# Side-chain recognition of ribonuclease VapC by a nanobody

The target was ribonuclease VapC from Acidobacteriota.

Target sequence: MAEHAEVLVDSSVWVDYFNGEDEAVERLNFLIHGARILVCGQIRQEVLQGSRDEKAFAKVEKQMALWESIPEEPADFTEAAHLFARLRWKGMTIPPSDCLIAAVAIRKNLLLYTSDADFDEIPRLRRYKP

Starting nanobody, numbered sequentially: QVQLVESGGGSVQAGGSLRLSCAASGNIPSIYALGWFRQAPGKEREGVAALSTRRRKTYYADSVKGRFTVSLDNAKNTVYLQMNSLKPEDTALYYCAATLKKIPWNYLDEGEYSYWGQGTQVTVSA

In silico complex, binder last:
């Protein structure tokens, strides 16, 4: 494969991976060898904030520090607000955090790897298809 | 903005089965997850089973795995809890709960849920 895939990996996939879910483990391990794995600040927060105690937090923080960060920019928040509003005008409610993750992926032309169907409703968002 | 009404509780002998229902109304398209929680007398409320409407995935407490099944009937906007092989320790007030917010980690954490039903009693005699 001559692909230089840049993949933004959503918190749903990280959570499944850390929980040992077979599909997530297999597919993320495959991506690690062949793609550029990225995370944004929103994803880092979502993965870390669910930790049960300080020991678990530190362990997850150390693992997440291995991956390249894409910082959010002011324009991402504006685009996230626009995405949220447009979907809501159509009667669809998507978490604001998913709109922000999508905005980052769209701006940086990244493939989003997620197991969350909320992202199916977002236009112009490219998806990693495992 | 979401109303939840449980039904199907009752008394049953150990080894028996019950099916609880939770009818949801209101802002249904915004529901992210639905869960079943229970509270036995003198104990803290605990998560039993949950279903992500967005990830189409189910979650179970270890104490009920293999015995309880959560499912969703989209046409009726009703979530079910099928409880088989019931034990006296399953005796509790069972609550249906919903959230409109994303749950990254623990679908059985009551703190993630904002909308609650009134509860339905399940009593399992020895």

All structures and binding effects were computed, and none was tested experimentally.

## Design 1: K102R and E110P

K102R with E110P: predicted binding deteriorated versus the starting nanobody, the first reference. In the binder's CDR3, K102 had formed salt bridges with target D10, E46 and D98, while E110 had no stable contact. The variant could not be placed reliably. Arginine's broader tip may have suited this acidic cluster less well, or proline may have distorted the loop.

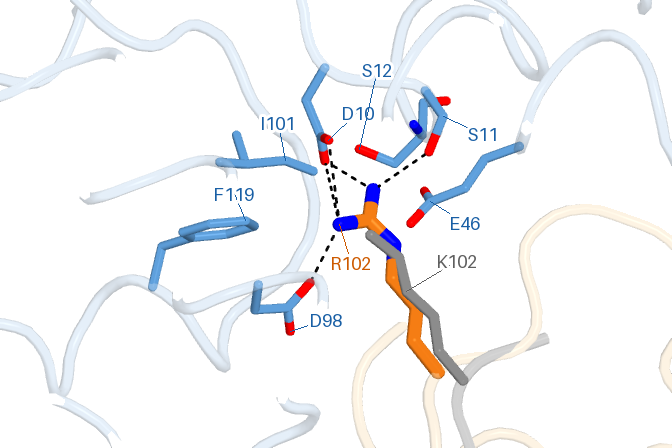
K102R near target D10, E46 and D98, with the old side chain gray, the new one orange and target residues blue. These views use one predicted model apiece and draw its polar contacts as dashes; the description keeps to bonds found in a majority of the models.

## Design 2: S30G, Y32R and G111N

S30G, Y32R and G111N made for a better predicted binder and became the reference. In CDR1, Y32 had rested on target P95 and hydrogen-bonded to D116. Arginine instead formed a salt bridge with target D118 and a hydrogen bond to the T93 backbone. Binder position 30 lost its hold on target T93, and position 111 stayed uninvolved. The new charge pair plausibly drove the gain, although it was not tested alone.

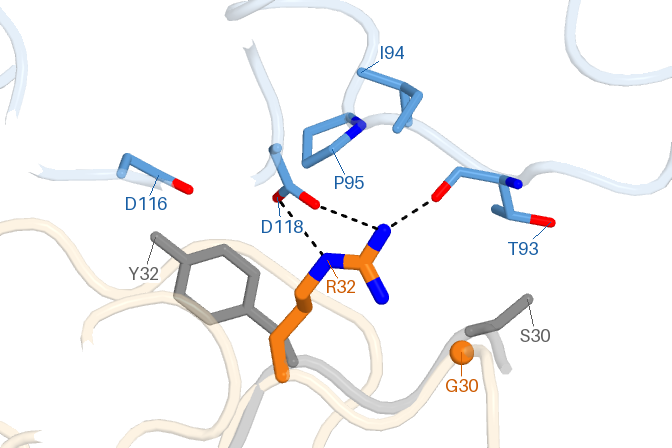
Y32R and S30G near target T93, P95, D116 and D118.

## Design 3: R32P, R54M and P104E

The modeled interaction of the R32P, R54M and P104E variant lost much strength against the reference. Binder R32 and R54, the latter in CDR2, had shared target D118 as a salt-bridge partner, and P104 had lain against target E46. No dependable pose emerged. Removing positive charge while putting glutamate near a carboxylate probably worked against this acidic surface.

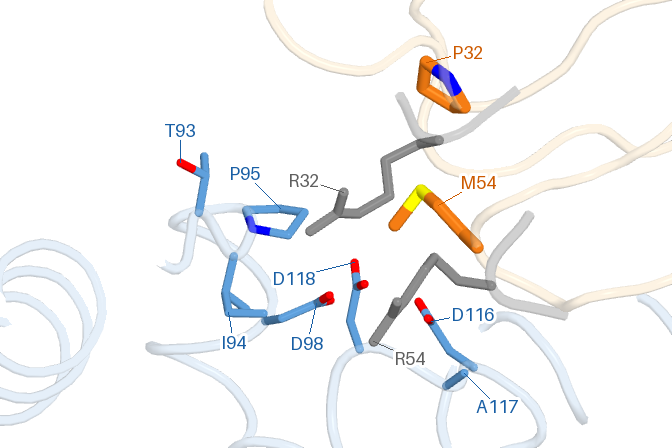
R54M and R32P near target T93, A117 and D118.

## Design 4: R32K and W105E

R32K with W105E: predicted binding deteriorated sharply, leaving the binder's placement uncertain. In CDR3, W105 had covered target V15, F18, V47 and G50 and hydrogen-bonded to the V47 backbone. Since R32K preserved charge, the likelier cause was replacing a large ring with a carboxylate on this nonpolar patch.

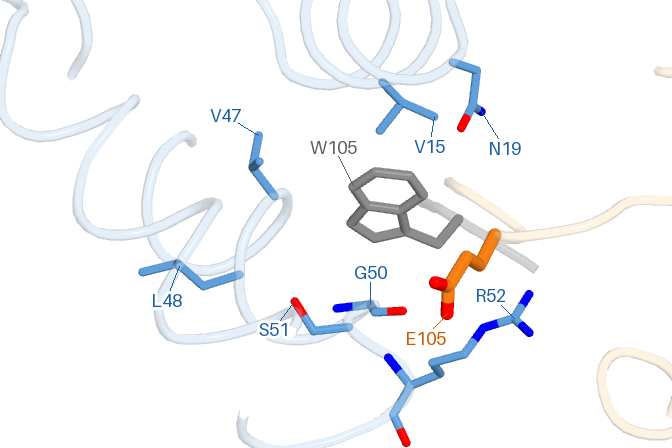
W105E near target V15, V47 and G50.

## Design 5: R32E and R55Y

R32E and R55Y made for a much worse predicted binder, with no trustworthy pose. In CDR2, R55 had paired with target D16 and hydrogen-bonded to S115 and the S12 backbone. Tyrosine could not supply that charge and may have fitted poorly, while glutamate at binder position 32 would be expected to repel target D118.

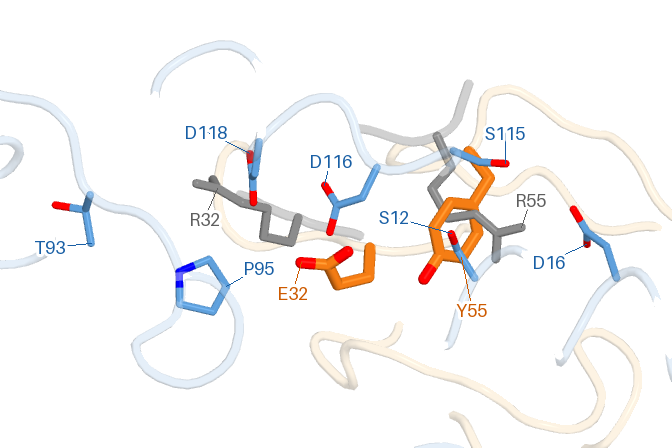
R55Y and R32E near target S12, D16, S115 and D118.

## Design 6: R32N and R54Y

The R32N and R54Y variant lost much predicted strength against the reference. Binder N32 made no lasting contact. Y54 gave up arginine's salt bridge to target D118 and backbone hydrogen bond to A117, settling against P95 and hydrogen-bonding to D98 and D116. Binder R56 took over the pairing with target D118, but this rearrangement apparently compensated poorly.

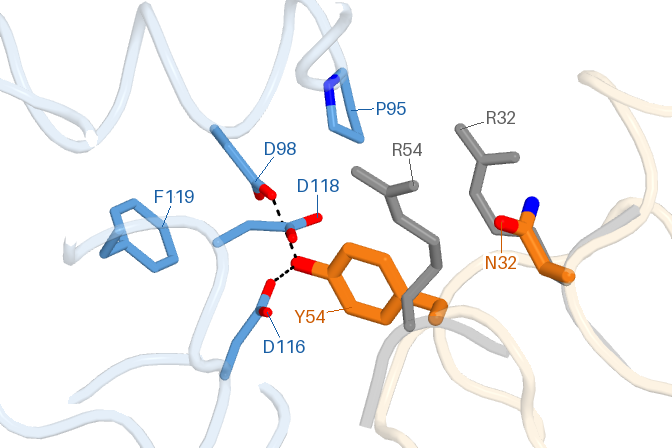
R54Y and R32N near target P95, D98, D116 and D118, with the old binder superposed on the new pose.

## Design 7: R54K and K57E

R54K with K57E: predicted binding deteriorated versus the reference. Binder K54 preserved arginine's contacts with target A117 and D118, but E57 lost lysine's salt bridges to target D16 and E21. This pointed to the charge reversal in CDR2 as the main cost, which an added pairing of binder R32 with target D116 did not offset.

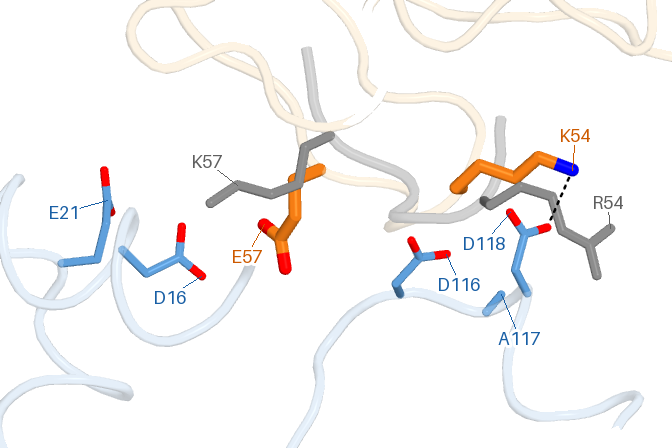
R54K and K57E near target D16, E21, A117 and D118.

## Design 8: R54M and R55K

R54M and R55K made for an essentially unchanged predicted binder, and the reference stayed. Binder M54 lost the salt bridge to target D118 but still lay against it and kept the backbone bond to A117. K55 retained the pairing with target D16, without the hydrogen bonds to S12 and S115. Position 54 therefore seemed able to spare its charge, perhaps because binder R32 remained.

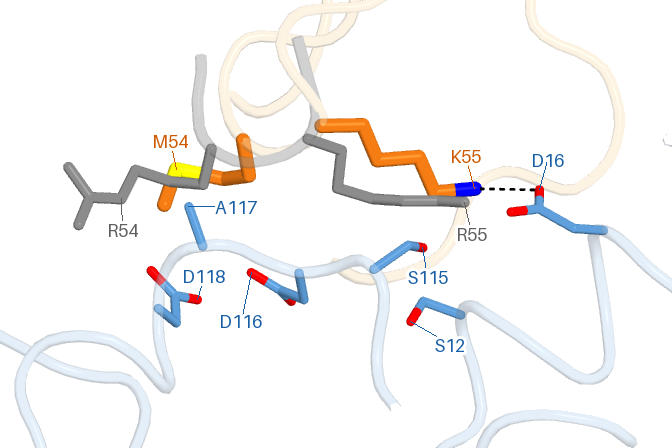
R54M and R55K near target S12, D16, A117 and D118.

## Design 9: R54S and R55Y

The modeled interaction of the R54S and R55Y variant was far weaker than the reference's, and its geometry was unresolved. The edits removed the charges that had engaged target D118 and D16. Serine also lacked methionine's reach for packing, and tyrosine again accompanied a large loss, though neither effect was isolated.

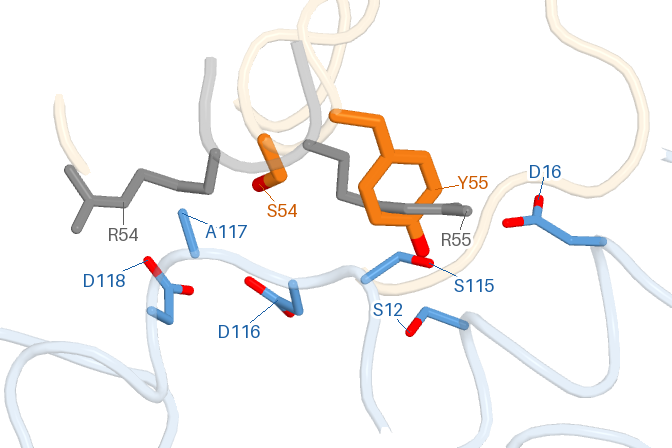
R55Y and R54S near target D16, S115 and D118.

## Design 10: R55S and Y59H

R55S with Y59H: predicted binding improved, giving a new reference. Binder S55 surrendered the salt bridge to target D16 and simply rested against S115. H59 grazed target E21, where tyrosine had made no stable contact. Elsewhere, binder R32 and R54 engaged target D116, and I103 met target S11. A small shift in seating may have helped, but the edited residues' own contacts did not explain the gain.

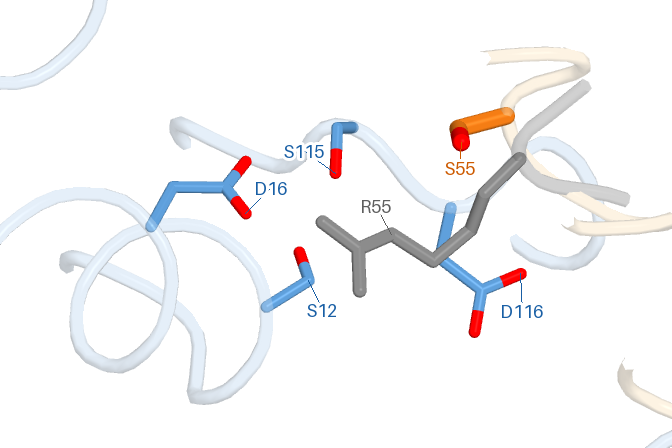
R55S near target S12, D16 and S115.

## Design 11: I103Y, P104R and N111Q

I103Y, P104R and N111Q made for a much worse predicted binder that could not be positioned with confidence. In CDR3, I103 had nestled against target S11 and V15, P104 had brushed V15, and N111 had no regular partner. Larger, more polar side chains next to binder W105 may have disturbed its seat.

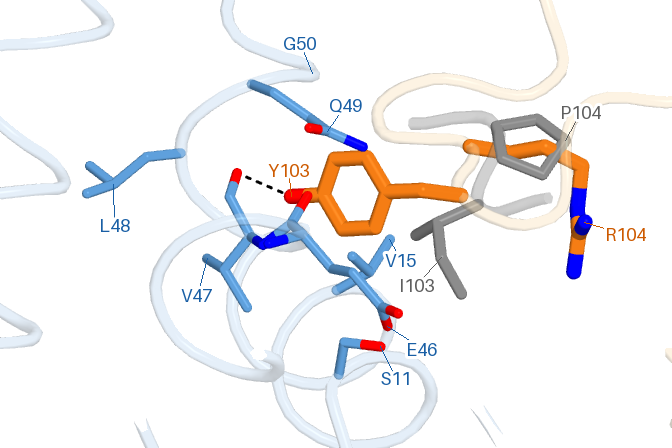
I103Y and P104R near target S11, V15 and E46.

## Design 12: R32E and P104V

The R32E and P104V variant lost predicted strength against the reference. Binder E32 forfeited the salt bridges to target D116 and D118, while V104, like proline, only skimmed target V15. The backbone bond between binder R54 and target A117 also disappeared, as did packing of binder S55 on target S115. Charge repulsion at position 32 probably loosened the neighboring CDR2.

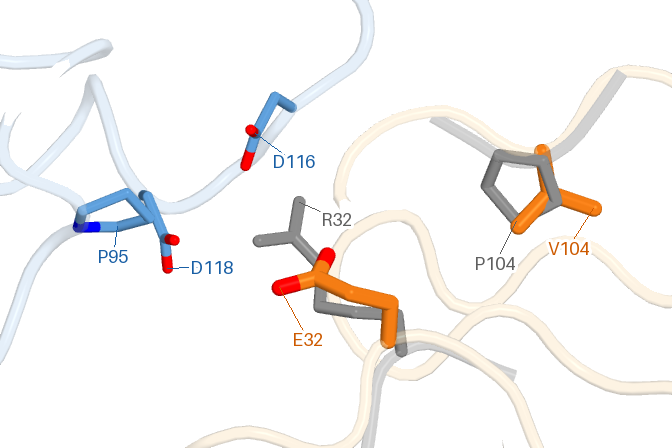
R32E and P104V, with target P95, D116 and D118.

## Design 13: S55R and P104I

S55R with P104I: predicted binding improved, and both edits entered the reference. Restored binder R55 packed against target S12 and S115, hydrogen-bonded to S115 and paired with D16. Binder K57 regained target E21, although some packing elsewhere was lost. I104 remained in marginal contact with target V15. The polar network offered a plausible explanation, but design 10 had improved while removing this arginine, so its value may have depended on context.

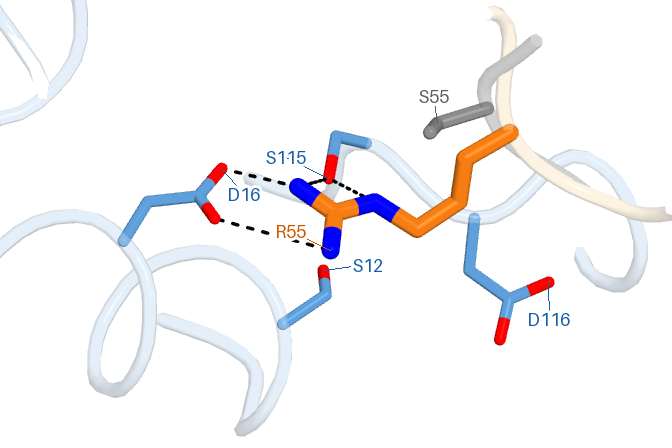
S55R near target S12, D16 and S115.

## Design 14: R54K, K102N and W105T

R54K, K102N and W105T made for a far worse predicted binder with no credible pose. Lysine had preserved position 54's contacts in design 7, so suspicion fell on CDR3. Binder N102 could not replace the salt bridges to target E46 and D98, and T105 was presumably too small to cover the patch around target F18 and V47.

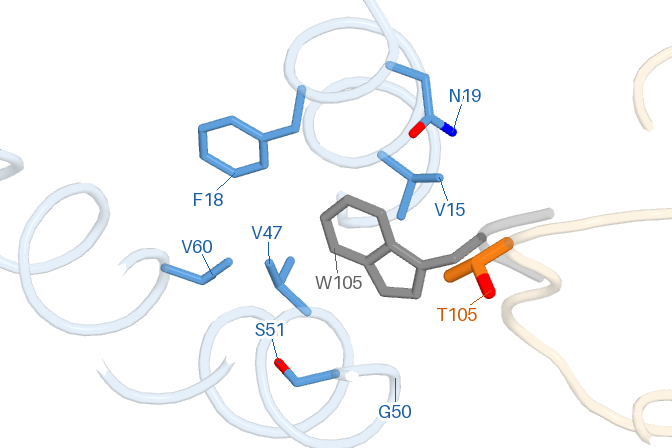
W105T near target V15, F18, V47 and G50.

## Design 15: R32G, R54Q and K57N

The R32G, R54Q and K57N variant lost much modeled strength against the reference. Binder G32 and N57 had no persistent partners, and Q54 only glanced off target D116, A117 and D118. The former salt bridges to target D16, E21, D116 and D118 were gone, suggesting that neutral groups could not replace these charges collectively.

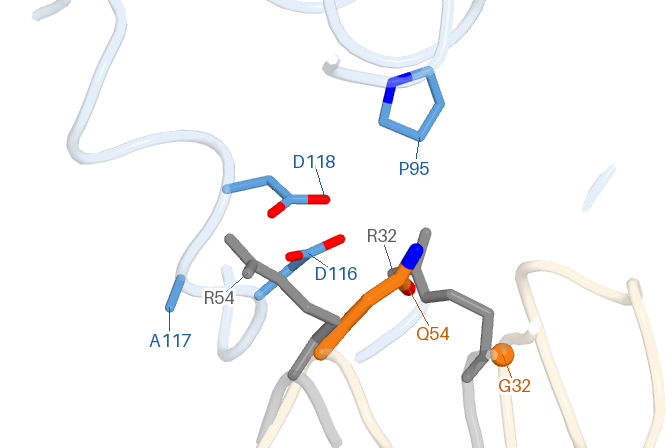
R54Q and R32G near target D116, A117 and D118.

## What the target asks of a binder

Design 13 was the best overall, with a confidently modeled interface and far better predicted binding than the start. It carried S30G, Y32R, Y59H, P104I and G111N.

Final sequence: QVQLVESGGGSVQAGGSLRLSCAASGNIPGIRALGWFRQAPGKEREGVAALSTRRRKTHYADSVKGRFTVSLDNAKNTVYLQMNSLKPEDTALYYCAATLKKIIWNYLDENEYSYWGQGTQVTVSA

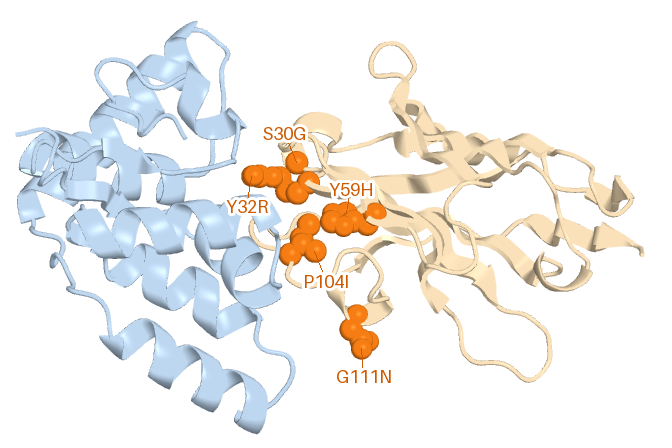
The final complex, with the target pale blue, the binder pale orange and side chains differing from the start as orange spheres.

The predictions favored long, positively charged binder side chains facing the target's carboxylates: R32 at D116 and D118, K57 at D16 and E21, and K102 at E46 and D98. Binder R54 added a salt bridge to target D118 and a backbone bond to A117, while R55 reached target D16 and S115. These last positions were more tolerant, accepting methionine at 54 and lysine or serine at 55 in particular combinations.

The predictions also favored keeping a large aromatic side chain, binder W105, on the helical patch of target V15, F18, V47 and G50, with modest nonpolar residues at 103 and 104. Binder D109 supplied a reversed charge pair with target R52.

Combinations to avoid, on this computed evidence, included glutamate at binder position 32 or 57, tyrosine at 55, replacement of K102 or W105, and bulky polar residues at 103 and 104. Because edits always came in groups, each individual preference remained an inference.